Side-chain substitutions in a nanobody against a bacterial PIN domain protein

The starting design is a nanobody (VHH) with no settled position on its target: the calculation cannot place it with confidence. The target is a predicted nucleic acid-binding protein from bacteria that contains a PIN domain.

Target sequence: MKVLCDTNVLLDLFLEREPFFENSSQVVGLAEQGKIDGWICGTTVTTIFYLLEKALSRTEAEKNVGKLLKIYHVANVNRVILEGALTNGFRDYEDGVLYQSAIHANLEAIITRNQKDFTKSTLPVYSPSEFLHATDVL

Starting nanobody: QLQLVESGGGLVQAGGSMRLSCAASGTGNIFVMGWHRQAPGKQRELVAKIIGGATIYDDSVKGRFTISRDNTKNTVYLQMNSLKVEDTAVYYCAALDIGNILEAYWGQGTQVTVSS

The two are predicted to dock like this:
Amino acid sequence: MKVLCDTNVLLDLFLEREPFFENSSQVVGLAEQGKIDGWICGTTVTTIFYLLEKALSRTEAEKNVGKLLKIYHVANVNRVILEGALTNGFRDYEDGVLYQSAIHANLEAIITRNQKDFTKSTLPVYSPSEFLHATDVL
Amino acid sequence: QLQLVESGGGLVQAGGSMRLSCAASGTGNIFVMGWHRQAPGKQRELVAKIIGGATIYDDSVKGRFTISRDNTKNTVYLQMNSLKVEDTAVYYCAALDIGNILEAYWGQGTQVTVSS
Repeated sequence: MKVLCDTNVLLDLFLEREPFFENSSQVVGLAEQGKIDGWICGTTVTTIFYLLEKALSRTEAEKNVGKLLKIYHVANVNRVILEGALTNGFRDYEDGVLYQSAIHANLEAIITRNQKDFTKSTLPVYSPSEFLHATDVL
Repeated sequence: QLQLVESGGGLVQAGGSMRLSCAASGTGNIFVMGWHRQAPGKQRELVAKIIGGATIYDDSVKGRFTISRDNTKNTVYLQMNSLKVEDTAVYYCAALDIGNILEAYWGQGTQVTVSS
């Protein structure tokens, strides 16, 4: 089951941002364990590196992006995807690009703590807590 | 949206084997499928489930029960070997659809009775 992880979920993990840190850690754990087929957008990788370098250090950015690339598949970002994001109705262009990359990679859901930013999505959109609760209850 | 139909339950002697089936029909992309059981006077408890490619078993059945999935038929199986009297319960199939993970789908249950 192919699931796209939003940039902020990964930032919450790597920057230990409360109250989101524990749930983000567990979602990444599901991908690492192979319980979900985890995907991230190509732009997520560069954004994470930039923000972690500024917030922590270059060494931490390199370490964490290295871990990320071992766990996650990367959805391509090409001209078609970038052009589609100009017209797909997303308020934030980066979110529109993330969504288009998910569609073109035939992904099945998006995990984000900002579900309201993805109201234009035709894919199911779940918070980390919703996703984890469902996996634990069943 | 999803409908779950269990089959294969019944009476079996201790030490015997039995195979349960659960067919899922309707629209959806199934994220999790599994089996729970409820013994008389007890709460419903997990037996086994499949999440993606991973299988998870309750310790009481590990090594005796095997869960498997046929994606071409949207069917999950529970092969139960070396059955014990304490395995007597109603066995329920359960599924989560990725399109609505807030609500689990449950079958009606099938009785498994293990006699000594």

Every structure here, and every stated effect on binding, comes from calculation rather than experiment. Residues are numbered sequentially along each chain, not by an antibody scheme. Each variant is built from the running best and compared with it.

The first variant combines N29R in CDR1 with I101T in CDR3, and predicted binding is reduced. One substitution adds a long, positively charged side chain, and the other makes a hydrophobic one smaller and more polar. Neither design can be placed reliably, so contacts cannot explain the difference, and the start remains the running best.

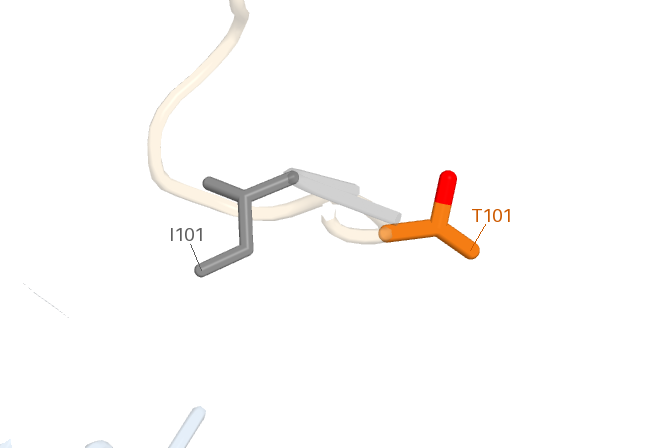
I101T with the old binder laid onto the new pose, the old side chain gray and the new one orange; target residues, blue in close-ups, are too distant to be drawn here. These views use one predicted model apiece and draw its polar contacts as dashes; the description keeps to bonds found in a majority of the models.

A54V, in CDR2, is strongly favored by the calculation. The nanobody now takes up a definite position, with Val54 against target Lys35. A lysine has a hydrocarbon stem beneath its charge, and valine plausibly covers it better than alanine can, though the unplaced start allows no direct comparison. A54V is carried forward.

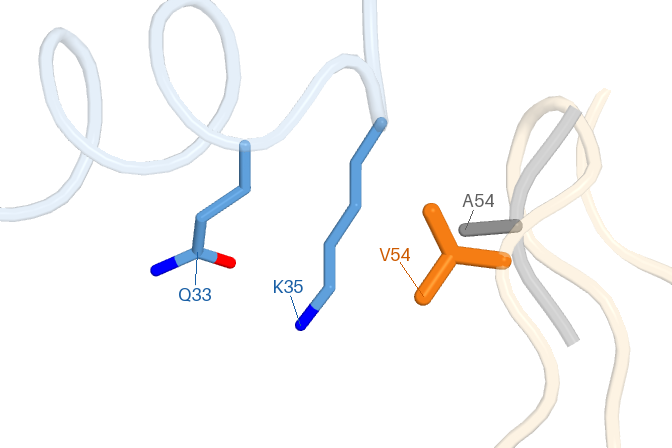
A54V beside target Gln33 and Lys35.

The CDR3 substitution I98M reduces predicted binding. Binder Ile98 rests on target Met1 and Ala109 while its backbone hydrogen-bonds to target Tyr126. With methionine, the placement of the nanobody becomes uncertain. Both side chains are hydrophobic, so the compact, branched shape of isoleucine may be what matters. Ile98 stays.

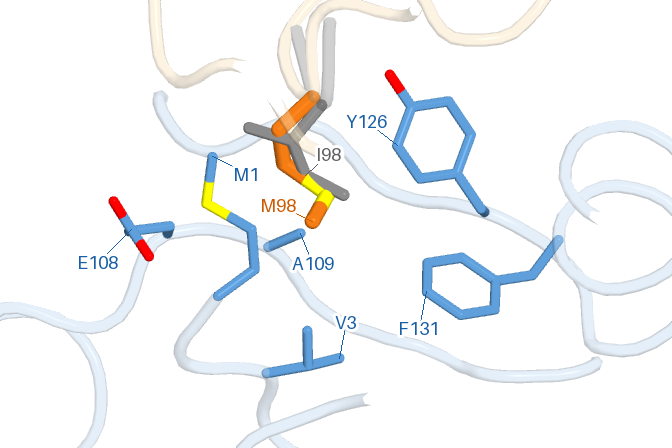
I98M among target Met1, Val3, Glu108, Ala109, Tyr126 and Phe131.

Pairing K49Y in CDR2 with I101W in CDR3 greatly reduces predicted binding. In the running best, binder Lys49 hydrogen-bonds to the backbone of target Thr135 and Leu138 and lies against that leucine. Binder Ile101 touches target Tyr126, Phe131 and Ala134, with a backbone hydrogen bond to the tyrosine. The variant has no dependable pose. Either aromatic ring could crowd the interface, and neither is kept.

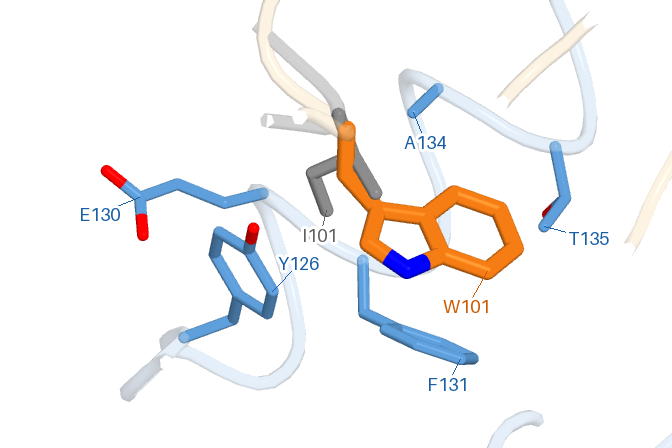
I101W laid onto the earlier design's pose, with target Tyr126, Glu130, Phe131, Ala134 and Thr135.

K49Y is next combined with N100Y in CDR3, and the calculation strongly disfavors the pair. Binder Asn100 hydrogen-bonds to target Tyr126 through its backbone, which a tyrosine could in principle also do, but the variant cannot be positioned with confidence. Suspicion falls on K49Y, shared with the previous variant, although neither pair isolates it.

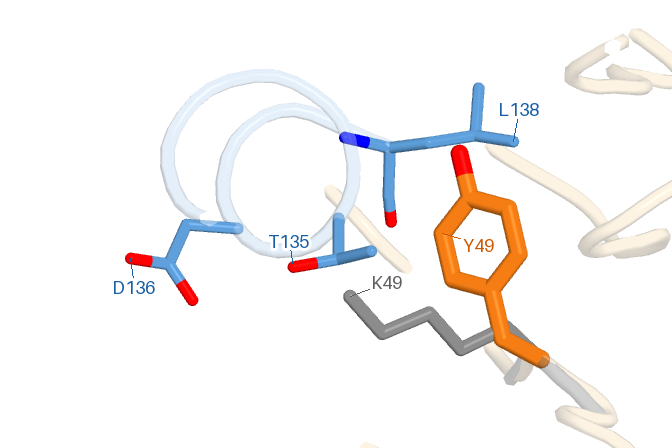
K49Y laid onto the earlier design's pose, with target Thr135, Asp136 and Leu138.

With K49N alone, predicted binding is reduced. The model no longer settles on a pose, and this time position 49 is responsible. Asparagine can donate hydrogen bonds, but it is shorter than lysine and uncharged. The backbone oxygens at the end of the target's last helix probably call for the reach and positive charge of binder Lys49, which is retained.

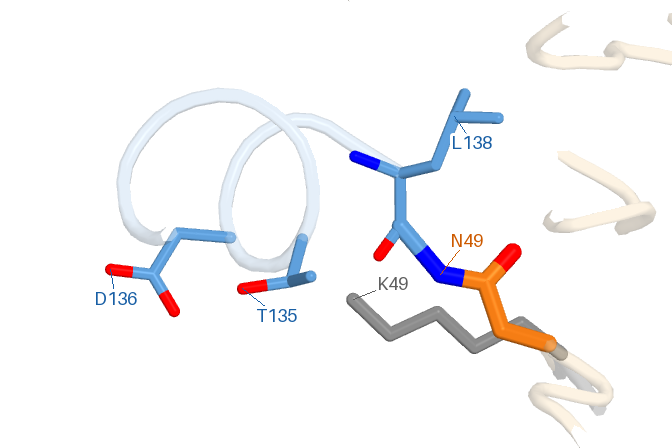
K49N near target Thr135, Asp136 and Leu138.

N29Y, in CDR1, is strongly disfavored by the calculation. Binder Asn29 forms a hydrogen bond with target Glu108, whereas the tyrosine variant finds no reliable position. A small amide seems to suit this acidic partner better than a bulky ring does. The running best still carries only A54V.

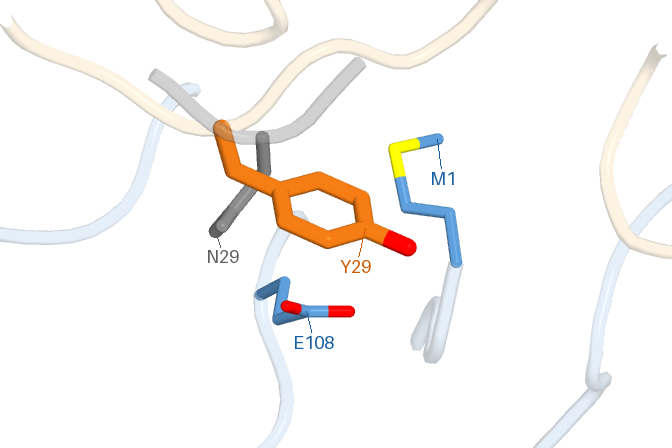
N29Y with target Met1 and Glu108.

Predicted binding is improved by V32I, also in CDR1. Binder Val32 touches target Leu138, and isoleucine keeps that contact while also reaching target Thr135. The extra carbon likely fills a little space without giving up the branched shape. V32I joins A54V in the running best.

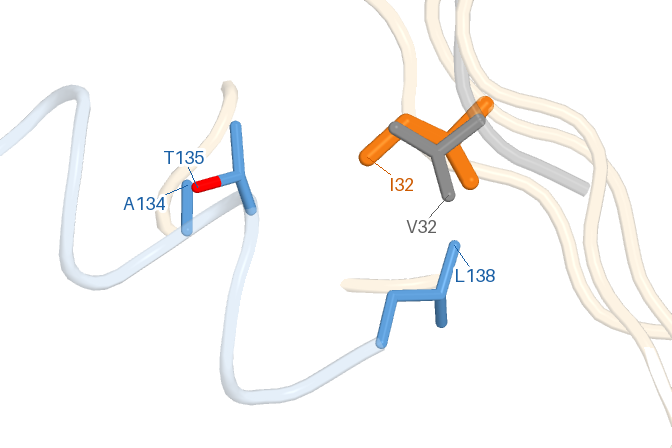
V32I beside target Ala134, Thr135 and Leu138.

I98F, in CDR3, sharply reduces predicted binding. Binder Ile98 now lies against target Met1, Ala109 and Phe131. Phenylalanine keeps these neighbors and the backbone hydrogen bond to target Tyr126, and adds target Val3 and Glu108, while binder Asn29 loses touch with target Met1. The contacts alone do not explain so large a drop, though the ring may strain the fit. Touching more residues need not mean fitting better, and Ile98 stays.

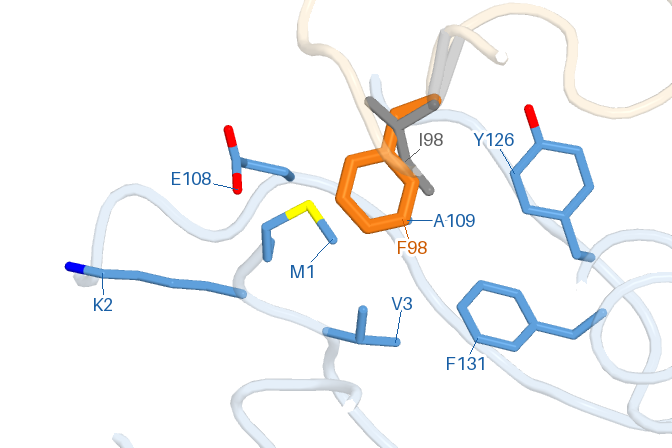
I98F among target Met1, Val3, Glu108, Ala109, Tyr126 and Phe131.

N100P, in the same loop, leaves predicted binding essentially unchanged. Proline has no backbone NH, and it only grazes target Tyr126 where the asparagine makes a backbone hydrogen bond. Binder Ile98 loses its own bond to that tyrosine and its contact with target Ala109, and binder Asn29 leaves target Met1. In exchange, binder Leu102 settles onto target Tyr126, Phe131 and Ala134. The gains and losses appear to cancel, and the running best keeps Asn100.

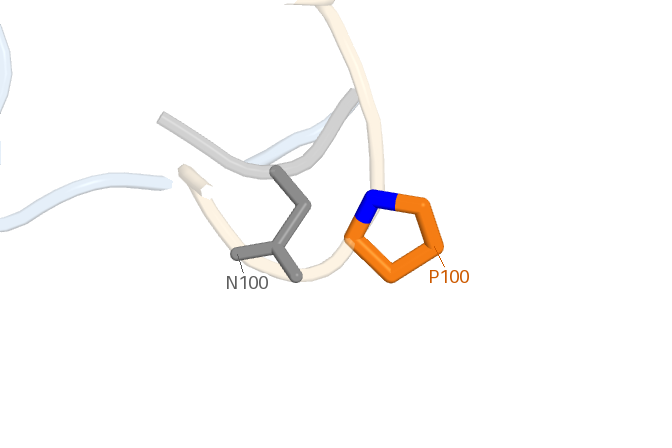
N100P with the old binder laid onto the new pose and no target residue near enough to be drawn.

The calculation strongly disfavors the CDR3 pair L96V and I101Y. Binder Leu96 spans target Ala134 and Leu138, but the shorter valine reaches only Leu138. Binder Tyr101 retains the backbone hydrogen bond to target Tyr126 yet loses the isoleucine's packing against Tyr126, Phe131 and Ala134. Binder Leu102 takes over that patch, and binder Gly99 and Asn100 lose their backbone bonds to the target tyrosine. Either substitution could be unsettling the loop, and both are dropped.

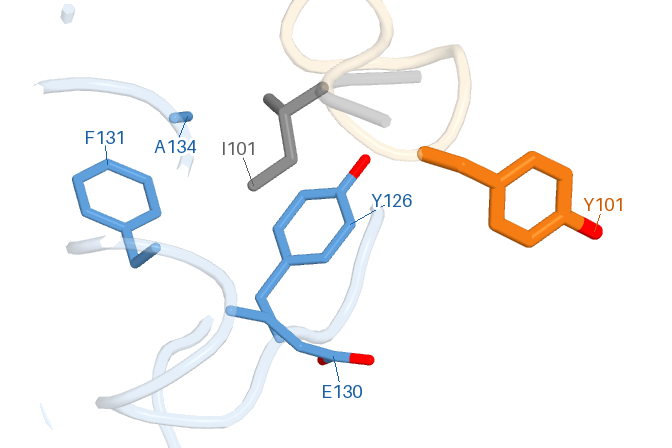
I101Y near target Tyr126, Glu130, Phe131 and Ala134.

When I32M in CDR1 accompanies I98E in CDR3, predicted binding is greatly reduced. Binder Ile32 sits on target Thr135 and Leu138, and binder Ile98 on target Met1, Ala109 and Phe131. With both replaced, no trustworthy pose emerges. Glutamate would bring a negative charge to a largely nonpolar patch near target Glu108, a plausible cost that cannot be separated from the effect of the methionine.

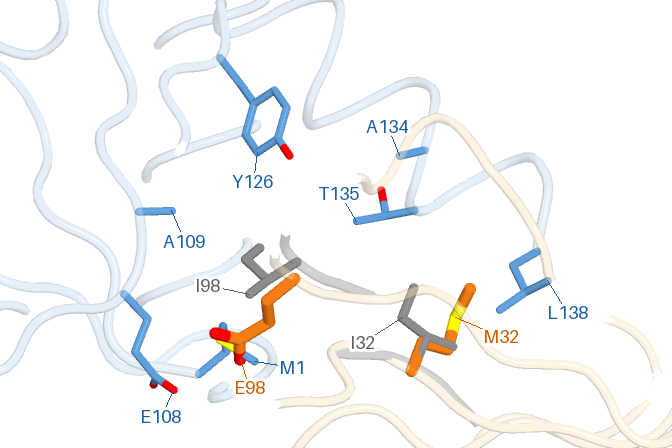
I98E and I32M laid onto the earlier design's pose, with target Met1, Glu108, Ala109, Tyr126, Ala134, Thr135 and Leu138.

The calculation is about neutral toward A104V in CDR3. Binder Ala104 only brushes target Leu138, and valine likewise just skims target Val137 and Leu138. The added bulk seems to bury little at this edge of the interface, and alanine remains.

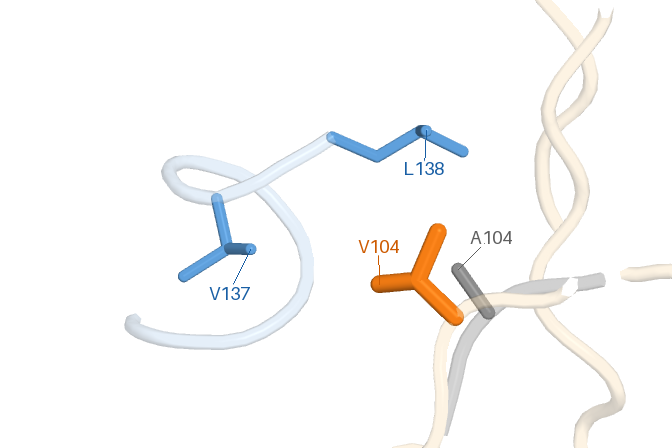
A104V beside target Val137 and Leu138.

N29Y, now made in the design that carries V32I, greatly reduces predicted binding. This time there is a pose to inspect. Binder Tyr29 lies against target Met1 and Glu108 and hydrogen-bonds to the Met1 backbone, but the asparagine's hydrogen bond to Glu108 is gone. Binder His36 gains contact with target Leu138, while binder Ile32 loses target Thr135. The new contacts apparently do not repay the lost ones, and Asn29 stays.

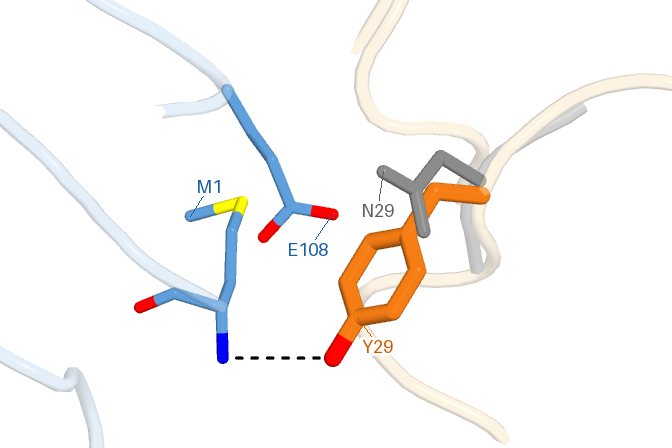
N29Y alongside target Met1 and Glu108.

Together, G53R in CDR2 and D97P in CDR3 improve predicted binding. Binder Gly53 hardly meets target Gly34, whereas Arg53 forms a backbone-to-backbone hydrogen bond with it, an interaction that does not use the arginine's charge. Binder position 97 has no steady target contact before or after, though proline may stiffen the loop. Binder Ile98 shifts from target Ala109 to Glu108, and binder Asn29 and Ile32 lose contact with target Met1 and Thr135, respectively. Neither substitution can be credited alone, and both enter the running best.

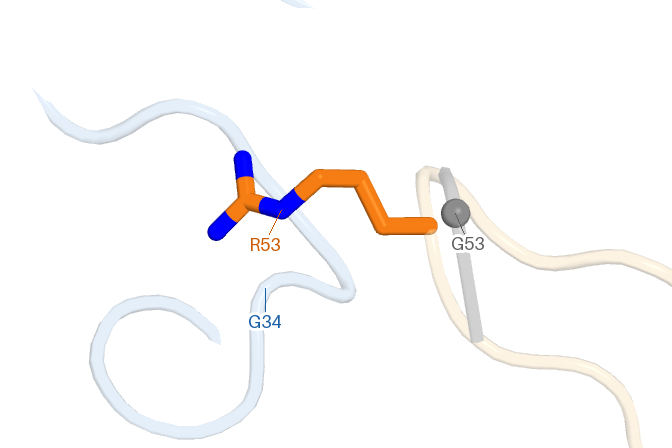
G53R next to target Gly34.

A variant with I51W in CDR2 and L102H in CDR3 is strongly disfavored by the calculation. Binder Ile51 leans on target Lys35, while tryptophan instead hydrogen-bonds to that residue's backbone and rests on target Thr135. Binder His102 keeps the leucine's contact with target Glu130 and adds a hydrogen bond to it. Elsewhere, binder Phe31 trades target Ile36 for Ala134, binder Ile101 trades target Phe131 for Glu130, and binder Arg53 loses its bond to target Gly34. Poorer hydrophobic packing may outweigh the new hydrogen bonds, and the pair is set aside.

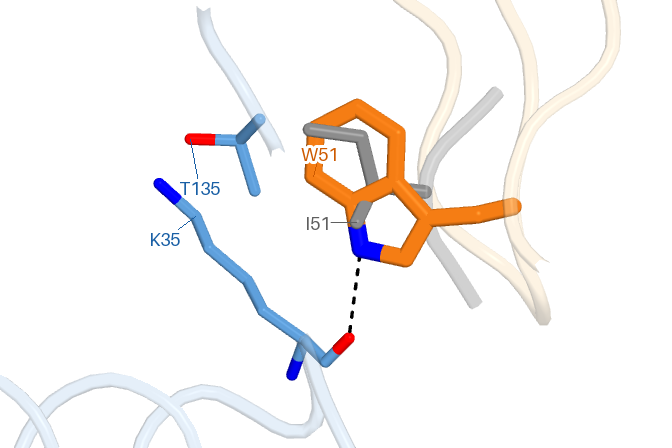
I51W with target Lys35 and Thr135.

Combining I32W in CDR1 with I98L in CDR3 sharply reduces predicted binding. In the running best, binder Ile32 contacts target Leu138, and binder Ile98 contacts target Met1 and Glu108 with a backbone bond to target Tyr126. The variant's position is unresolved. Tryptophan may be too large, or leucine may branch in an unsuitable place, and both isoleucines are retained.

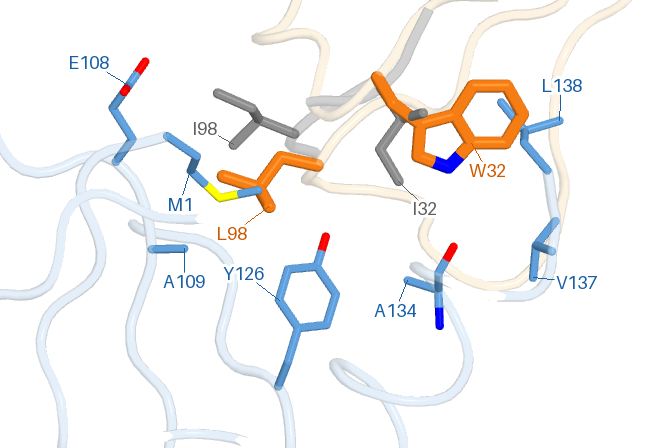
I98L and I32W laid onto the earlier design's pose, with target Met1, Glu108, Ala109, Tyr126, Ala134, Val137 and Leu138.

L96I with N100P, both in CDR3, is favored by the calculation. Binder Ile96 keeps the leucine's contacts with target Ala134 and Leu138 but gives up Val137. Binder Pro100 lacks the asparagine's backbone bond to target Tyr126 and only skirts target Pro124, Tyr126 and Glu130. Binder Ile98 and Ile101 also lose their backbone bonds to that tyrosine, and Ile101 no longer lies against it, while binder Leu102 moves onto target Tyr126, Phe131 and Ala134. The earlier neutral result for N100P hints at a role for L96I, but Arg53 and Pro97 have since entered the binder, so the gain belongs to the pair. Both are kept.

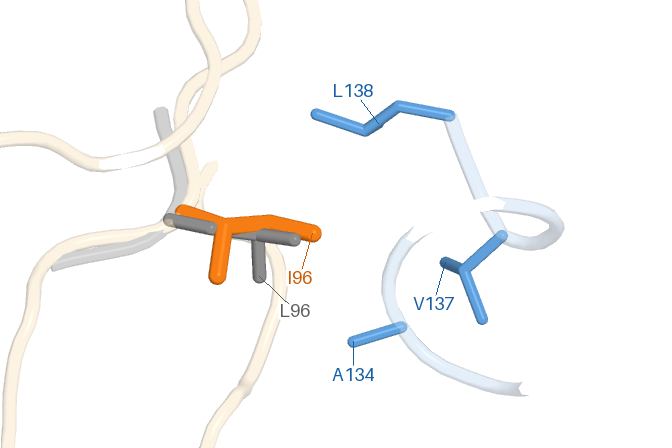
L96I beside target Ala134, Val137 and Leu138.

This last variant is the best overall, carrying V32I, G53R, A54V, L96I, D97P and N100P. Its predicted binding is greatly improved over the start, and its interface is modelled with confidence.

Final nanobody: QLQLVESGGGLVQAGGSMRLSCAASGTGNIFIMGWHRQAPGKQRELVAKIIGRVTIYDDSVKGRFTISRDNTKNTVYLQMNSLKVEDTAVYYCAAIPIGPILEAYWGQGTQVTVSS

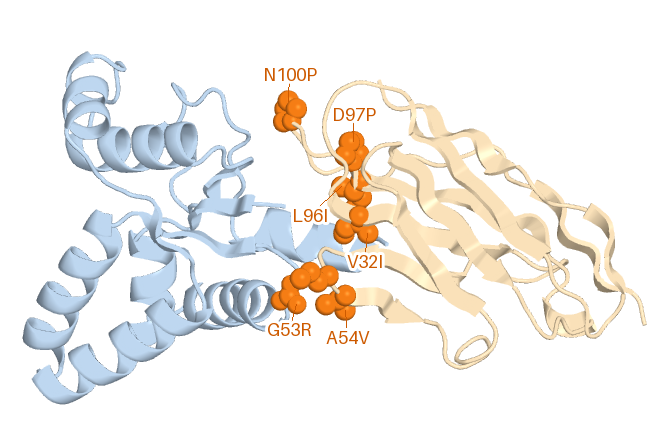
The whole final complex, with the target pale blue, the binder pale orange and the side chains that differ from the start as orange spheres.

The predictions favor a binder that encloses the target's terminal Leu138. Binder Ile32, Ala94, Ile96 and Ala104 surround it, together with framework His36 and Trp106, while binder Lys49 hydrogen-bonds to the target backbone there. Position 49 appears to need a long, positively charged donor, and position 32 a medium-sized branched side chain, with isoleucine preferred to valine.

Around that site, the calculation favors close-fitting hydrophobic side chains. Binder Ile51 and Val54 cover target Lys35, with valine at 54 giving the largest predicted step forward. Binder Phe31 lies against target Met1, Ile36, Phe131 and Thr135, binder Ile98 against target Met1 and Glu108, and binder Leu102 against target Tyr126, Phe131 and Ala134. The small amide of binder Asn29 hydrogen-bonds to target Glu108, and the binder backbone at Arg53 and Gly99 bonds to target Gly34 and Tyr126, respectively.

On these predictions, the changes to avoid in the binder are shortening Lys49 to asparagine, placing tyrosine at 29, and exchanging Ile98 even for another hydrophobic residue. Every variant that introduces a large aromatic side chain is strongly disfavored, although many carry a second substitution. As modelled, this target rewards compact, branched side chains more than added bulk.